Student: The target is a tRNA/rRNA methyltransferase SpoU type domain-containing protein, or one domain of it: MPHLYEEGDLPGLLADRPDPLILILDCIQDPHNLGACLRTADAAGCACVIMPKDKSCQVTETVVRVSCGGAHSVPLVRVTNLARAMERLKELGVWIVGTADETTQSLYDIDLKGPIAIVVGAEGEGMRRLTGELCDFQARIPMASSGRVPCLNVSVATGVSLFEAVRQRKAAKK

The starting minibinder is: QLSVEEQVEEFRERGREYLEALGRRLEAPEDPEETERVLEEGREFTARLVEQKAEQIEAEEARR

This is the structural model for those sequences.
């Protein structure tokens, strides 16, 4: 079983990273989605993944297997109060971008090269209200069509969001 | 209720808090030139984010 971190570990996890990329998962209950998100976060070079203990799936053998090693390599931070953890991130100099369908701001237009946490919420329902209120930005992933599929799978939204940040960061190093 | 200008100013205060936190993280004694470079990049990043937030707030207000 992978080591599970707590809110108090956040300063140490971020200490040597001037521009950490962080994934926050709000209300992700499907172990296949969690495993895929951990795999993706590892591949994107995330400093950690943060999720609440409530309204979330446990780290089961299924999650570990689906993550393809990501559950052991990317620190997973389980917190009792996601709102407090988000405020802690802000105190540590991290900007928080929430994914949301009801905003007009495109994720592709936000500068994601600094210390950034990206929030992905449950399919359909999105982030909880307080989680969304704590985001510095809310942004959408623009879709080519509308009305037929109401939202992206959460692991796909995670991949698009994290790898847009990776794309921007790699482009800036040129 | 907060005006557009007041909402933007609250976000500017958030930017100042970030720069203070960044400065505290980067007061490692190893390389003052690298530290100053990262702080300047942080100021530029913050300025871009404040501008983007102002545009977002103005766009949202125009849709009402």
């Amino acid at each position: 079983m992978p080591h599970l971190y707590e809110e108090g570990d956040l300063p140490g996890l971020l200490a040597d990273r001037p521009d950490p990329l962080i994934l926050i998962l709000d209300c992700i209950q499907d172990p296949h989605n969690l495993g895929a998100c951990l795999r993706t976060a590892d591949a994107a070079g995330c400093a950690c993944v943060i999720m609440p203990k409530d309204k979330s799936c446990q780290v089961t053998e299924t999650v570990v297997r689906v993550s393809c090693g990501g559950a052991h390599s990317v620190p997973l931070v389980r917190v009792t109060n996601l709102a407090r953890a988000m405020e802690r991130l802000k105190e540590l100099g991290v900007w928080i971008v929430g994914t949301a369908d009801e905003t007009t701001q495109s994720l592709y237009d936000i500068d994601l090269k600094g210390p950034i946490a990206i929030v992905v919420g449950a399919e359909g329902e999105g982030m909880r209200r307080l989680t969304g209120e704590l985001c510095d930005f809310q942004a959408r992933i623009p879709m080519a069509s509308s009305g037929r599929v109401p939202c992206l799978n959460v692991s796909v939204a995670t991949g698009v969001s994290l790898f847009e940040a990776v794309r921007q960061r790699k482009a800036a190093k040129k | 209720q907060l005006s557009v200008e007041e909402q933007v100013e609250e976000f500017r205060e958030r930017g100042r808090e970030y720069l203070e936190a960044l400065g505290r993280r980067l007061e490692a004694p190893e390389d003052p030139e690298e530290t100053e470079r990262v702080l300047e990049e942080g100021r530029e990043f913050t300025a871009r984010l404040v501008e983007q937030k102002a545009e977002q707030i103005e766009a949202e207000e125009a849709r009402r």

Tutor: All structures and outcomes here are computed predictions, and real binding may differ.

Student: The first design combines p.Ala21Trp and p.Leu49Phe. The binder's Ala21 touches target Leu92, and its Leu49 lies against target Trp95 and Phe137. What happens?

Tutor: Predicted binding is reduced, and the binder cannot be placed reliably. Both side chains grow, so crowding is plausible, but neither mutation can be singled out.

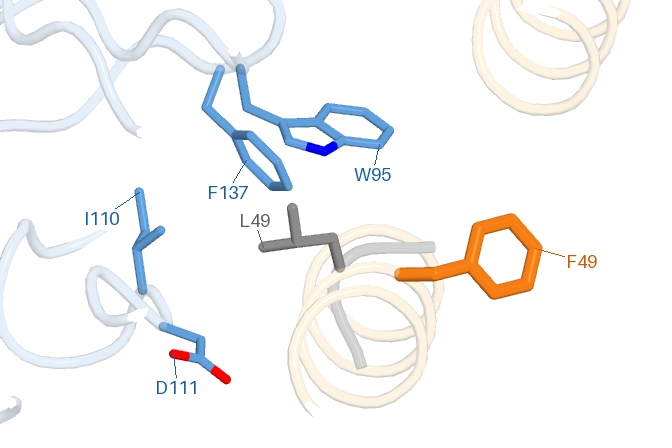
The p.Leu49Phe mutation, overlaid on the earlier pose near target Trp95, Ile110, Asp111 and Phe137, with the old side chain gray, the new one orange and target residues blue. Throughout, dashed lines are the polar contacts of just the one model drawn; a bond that most other predictions lack is treated as absent in the text.

Student: What about p.Arg14Glu? The binder's Arg14 forms a salt bridge with target Asp136, hydrogen-bonds to the Val94 backbone, and touches Trp95 and the like-charged Lys90.

Tutor: The calculation disfavors it, and the pose is uncertain. Glutamate might suit Lys90, but it probably replaces attraction to Asp136 with repulsion.

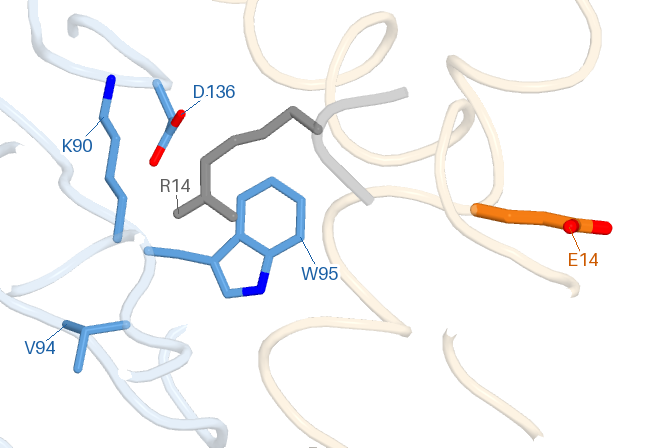
The p.Arg14Glu mutation, overlaid on the earlier pose near target Lys90, Val94, Trp95 and Asp136.

Student: And p.Gly15Phe, where the binder's glycine only grazes target Trp95?

Tutor: This is expected to hurt. No dependable pose emerges, though the gap beside Trp95 may simply be too small for a phenyl ring.

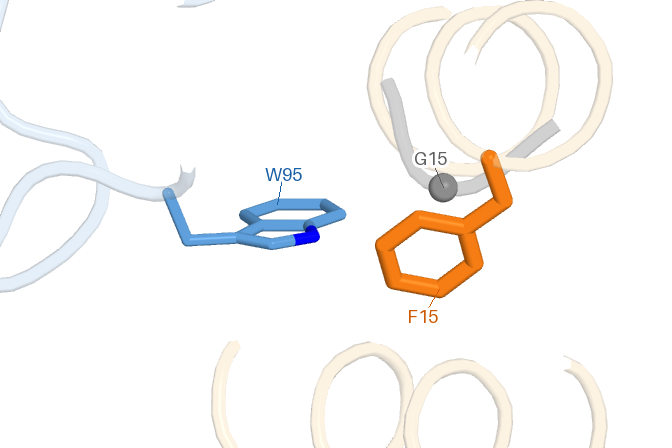
The p.Gly15Phe mutation beside target Trp95.

Student: In the binder's second helix, Lys53 hydrogen-bonds to the backbone of target Asp136 and rests against Phe137. What does p.Lys53Ile do?

Tutor: The modelled interaction gets weaker, with no clear docking position. Isoleucine cannot donate that hydrogen bond, which may be the cost.

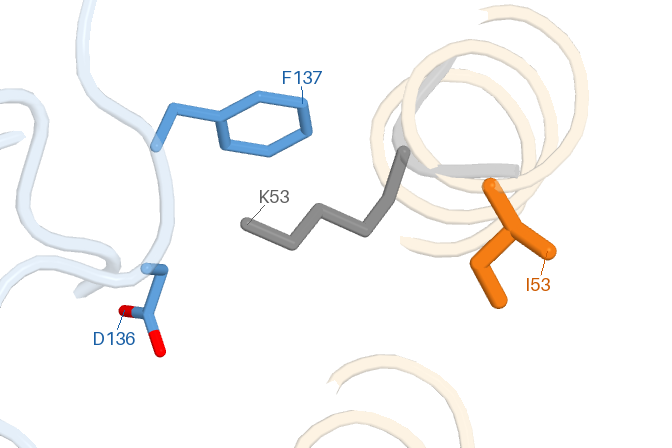
The p.Lys53Ile mutation, overlaid on the earlier pose near target Asp136 and Phe137.

Student: How about p.Lys53Leu, replacing the same contacts with target Asp136 and Phe137?

Tutor: It is also predicted to diminish binding and leaves the placement unresolved. Leucine is more at home in a helix than isoleucine, so the missing amino group seems a likelier explanation than shape.

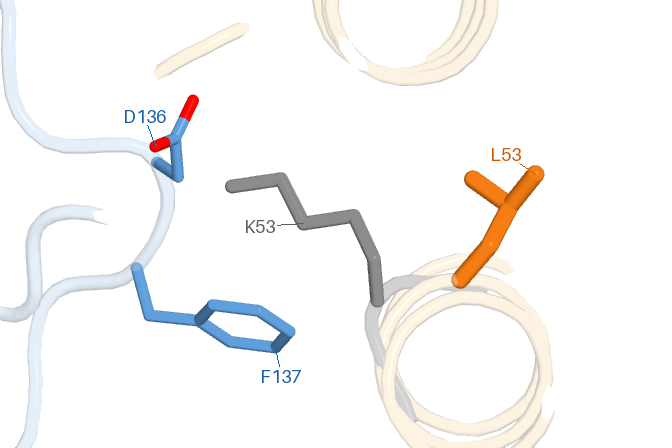
The p.Lys53Leu mutation, overlaid on the earlier pose near target Asp136 and Phe137.

Student: Next is p.Phe45His. The binder's Phe45 sits against target Trp95, Asp111, Gly114, Pro115 and Ile116.

Tutor: Predicted binding is greatly improved, and this becomes the working design. Histidine gives up Trp95 and Pro115, keeps the other contacts, and hydrogen-bonds to the backbone of Asp111 and Gly114. A polar ring probably suits this loop because it can both fill space and pair with exposed backbone groups.

Elsewhere, binder Tyr18 gains contact with target Val94. Binder Arg25 reaches target Leu14 and trades a hydrogen bond to the Pro18 backbone for one to Gly93.

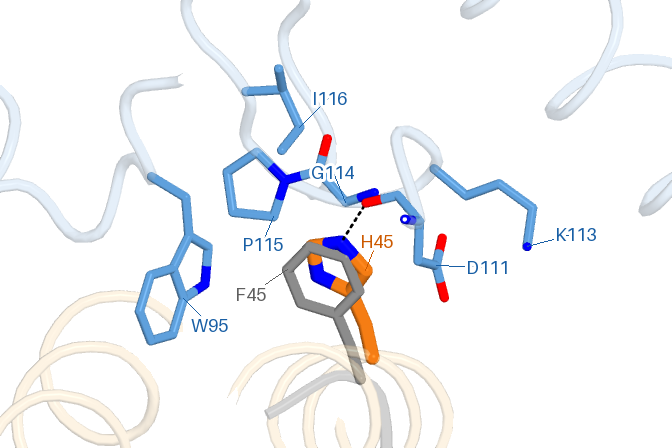
The p.Phe45His mutation among target Trp95, Asp111, Lys113, Gly114, Pro115 and Ile116.

Student: With His45 in the binder, what comes of p.Phe11Asn? Phe11 lies against target Trp95, Asp136 and Phe137.

Tutor: The modelled interaction gets much weaker, and the pose is no longer trustworthy. A small polar amide is presumably a poor substitute for a ring covering the target's aromatic side chains.

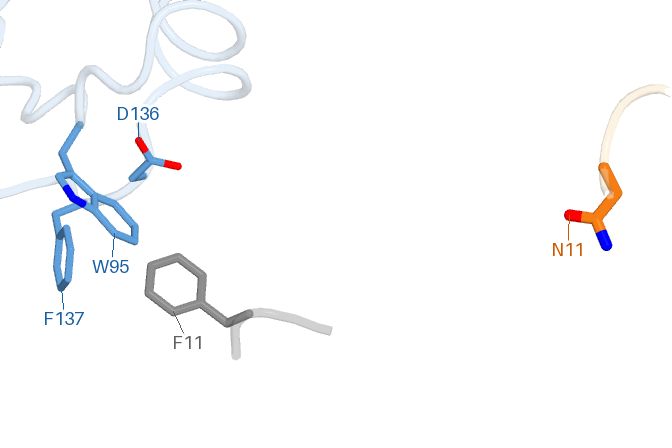
The p.Phe11Asn mutation, overlaid on the earlier pose near target Trp95, Asp136 and Phe137.

Student: Now p.Arg25Lys with p.Gln52Leu. The binder's Arg25 touches target Leu14 and hydrogen-bonds to the backbone of Arg17, Leu92 and Gly93. Its Gln52 bonds to the backbone of target Asp109 and Asp111.

Tutor: The pair is strongly disfavored by the calculation, which finds no reliable arrangement. Lysine keeps the charge but lacks arginine's broad spread of donors, and leucine's side chain cannot hydrogen-bond at all. Either loss could be responsible.

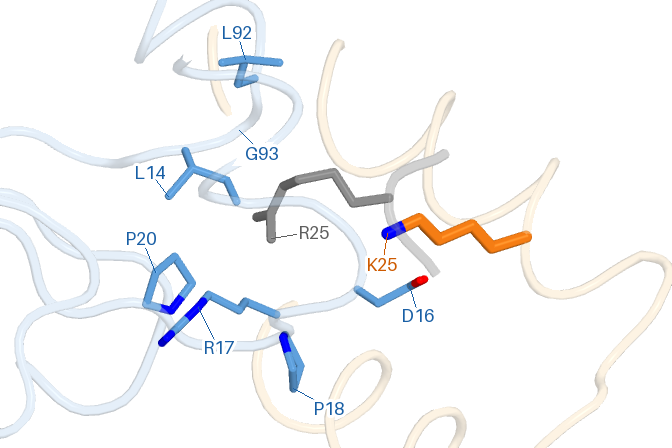
The p.Arg25Lys mutation, overlaid on the earlier pose near target Leu14, Asp16, Arg17, Pro18, Pro20, Leu92 and Gly93.

Student: What of p.Arg14Gly? In the working design, Arg14 still pairs with target Asp136 and sits near Lys90.

Tutor: Predicted binding is reduced. Glycine makes no lasting contact with the target. Binder Gln52 picks up target Ile110, while binder Arg25 loses its bond to target Gly93. With no negative charge introduced, the result suggests that the salt bridge itself is useful, although glycine may also loosen the helix.

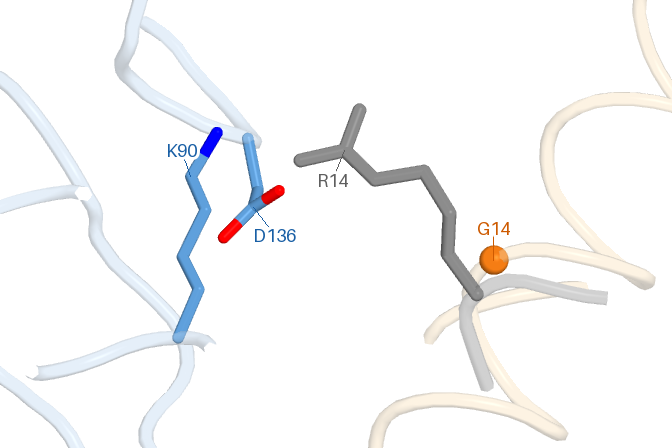
The p.Arg14Gly mutation near target Lys90 and Asp136.

Student: Take p.Arg25Gly with p.Thr46Glu. The binder's Arg25 touches target Leu14 and bonds to the backbone of Arg17, Leu92 and Gly93, while its Thr46 meets target Trp95.

Tutor: Together they are expected to hurt badly, and the binder's position becomes uncertain. One removes a hydrogen-bonding side chain and the other puts a charge against a largely nonpolar ring. Both are plausible causes, and this design cannot separate them.

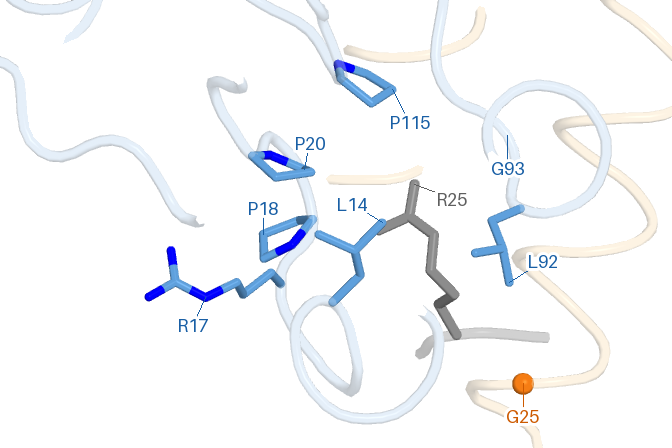
The p.Arg25Gly mutation, overlaid on the earlier pose near target Leu14, Arg17, Pro18, Pro20, Leu92, Gly93 and Pro115.

Student: And p.Leu26Arg with p.Leu49Phe? The binder's Leu26 touches target Asp16 and Pro18, and its Leu49 contacts target Trp95, Asp111 and Phe137.

Tutor: Predicted binding is sharply reduced, without a credible pose. Phenylalanine at 49 has now appeared in two disfavored pairs, hinting at limited room there. It is never changed alone, however, so the arginine could also be to blame.

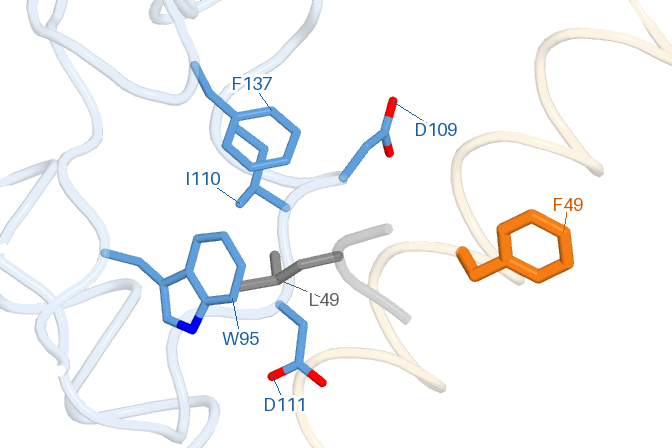
The p.Leu49Phe mutation, overlaid on the earlier pose near target Trp95, Asp109, Ile110, Asp111 and Phe137.

Student: How does p.Arg14Glu fare alongside His45, where binder Arg14 has its salt bridge to target Asp136 and lies close to Lys90?

Tutor: It is predicted to diminish binding severely, and the docking is again unclear. The drop exceeds that with glycine, which fits the idea that facing Asp136 with another acid costs more than merely losing the salt bridge.

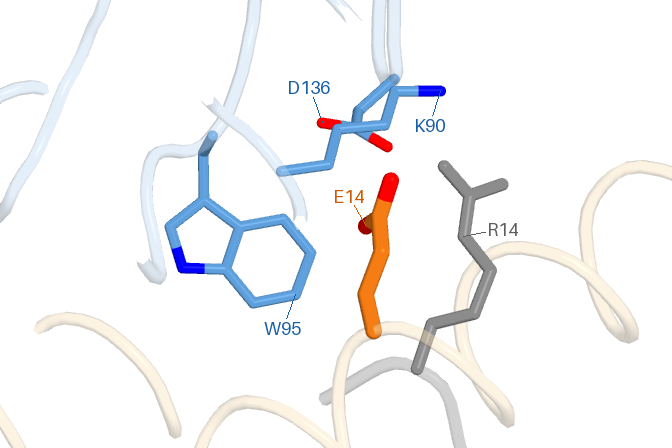
The p.Arg14Glu mutation, overlaid on the earlier pose near target Lys90, Trp95 and Asp136.

Student: Consider p.Val8Ile with p.Tyr18Leu. The binder's Val8 has no consistent target contact. Its Tyr18 touches target Lys90, Gly93, Val94 and Trp95 and hydrogen-bonds to Asp136.

Tutor: The calculation favors the pair, so both enter the working design. Ile8 also makes no steady contact, and Leu18 keeps only Gly93, Val94 and Trp95. The contacts do not explain the gain or show which mutation provides it, though tyrosine's bond to Asp136 appears dispensable.

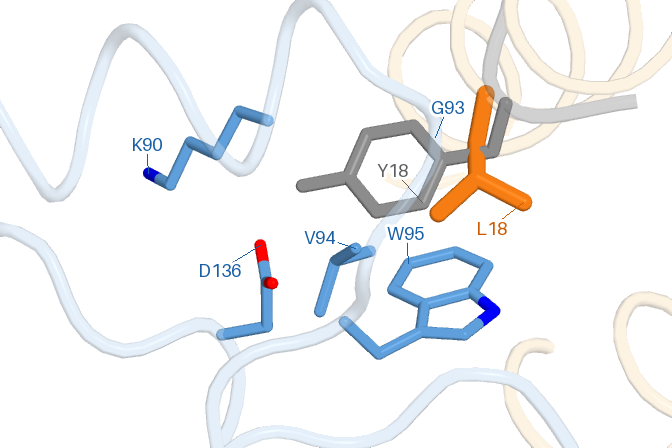
The p.Tyr18Leu mutation near target Lys90, Gly93, Val94, Trp95 and Asp136.

Student: What about p.Val38His? The binder's Val38 rests against target Pro18.

Tutor: It is predicted to boost binding and is carried forward. Histidine still touches Pro18, and binder Glu41 now lies near the like-charged target Asp19, which would hardly help. A flat ring may fit against proline better than valine does, but the contacts give no clear reason.

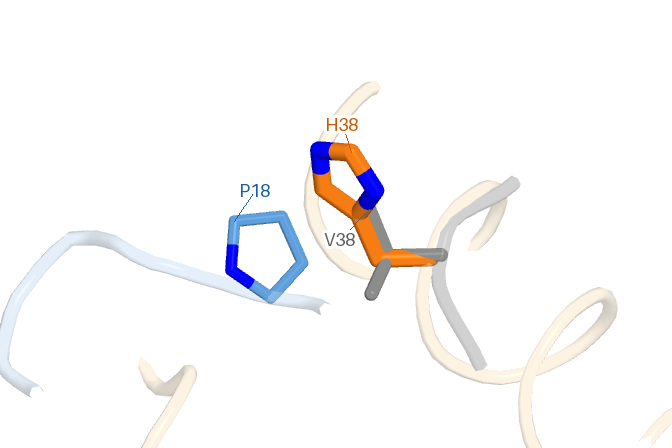
The p.Val38His mutation beside target Pro18.

Student: Then p.Gly15Ala with p.Leu18Tyr. The binder's Gly15 just brushes target Trp95, and its Leu18 touches target Gly93, Val94 and Trp95.

Tutor: The modelled interaction gets stronger, and the working design takes both. Ala15 settles against Trp95, and the restored Tyr18 adds Pro115 to leucine's contacts. Binder His45 loses its hydrogen bond to target Gly114.

A methyl group may fill a gap too tight for phenylalanine, and alanine generally steadies a helix. Still, the credit cannot be divided, and since position 18 has changed in both directions in favored pairs, neither leucine nor tyrosine is clearly preferable.

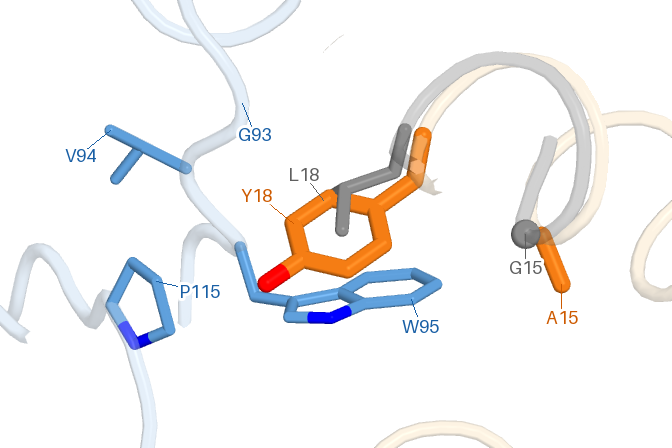
The p.Leu18Tyr and p.Gly15Ala mutations near target Gly93, Val94, Trp95 and Pro115.

Student: What does p.Lys53Met do? The binder's Lys53 still bonds to the backbone of target Asp136 and lies against Phe137.

Tutor: Predicted binding is greatly reduced. Methionine keeps the Phe137 contact but loses the hydrogen bond. Binder His45 regains its bond to target Gly114 and binder Gln56 forms one to target Thr104, yet these do not compensate. Methionine is unbranched like lysine, so this result, with those for isoleucine and leucine, points to the charged tip as the important part.

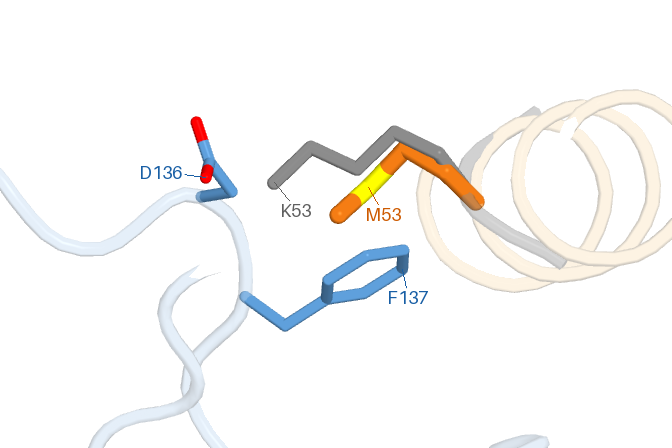
The p.Lys53Met mutation near target Asp136 and Phe137.

Student: Which design comes out best overall?

Tutor: The one carrying p.Val8Ile, p.Gly15Ala, p.Val38His and p.Phe45His, with tyrosine back at 18. Its predicted binding is much improved over the start, and its interface is modelled with confidence.

Its sequence is: QLSVEEQIEEFRERAREYLEALGRRLEAPEDPEETERHLEEGREHTARLVEQKAEQIEAEEARR

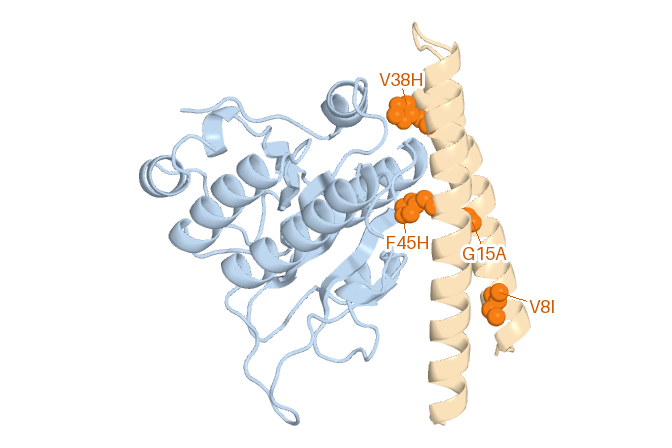
The whole final complex, with the target pale blue, the binder pale orange and side chains that differ from the start as orange spheres.

Student: So what does this target want from a binder?

Tutor: The predictions favor nonpolar cover for the target's Trp95 and Phe137, surrounded by side chains that hydrogen-bond to its loop backbone. Binder Phe11, Ala15, Tyr18, Thr46 and Leu49 supply the cover, with an aromatic ring favored at 11 and a small side chain at 15.

Around that patch, they favor histidine at binder position 45, bonding to the backbone of target Asp111, and positive side chains at 14 and 53, both engaging target Asp136. Histidine at 38 is favored over valine beside target Pro18. Binder Arg25 and Gln52 also bond to target backbone and look worth keeping, though they are only changed in pairs.

The calculations argue against an acid or glycine at binder position 14, a small polar residue at 11, a bulky ring at 15 and a purely hydrophobic residue at 53. More tentatively, they discourage extra bulk at 49.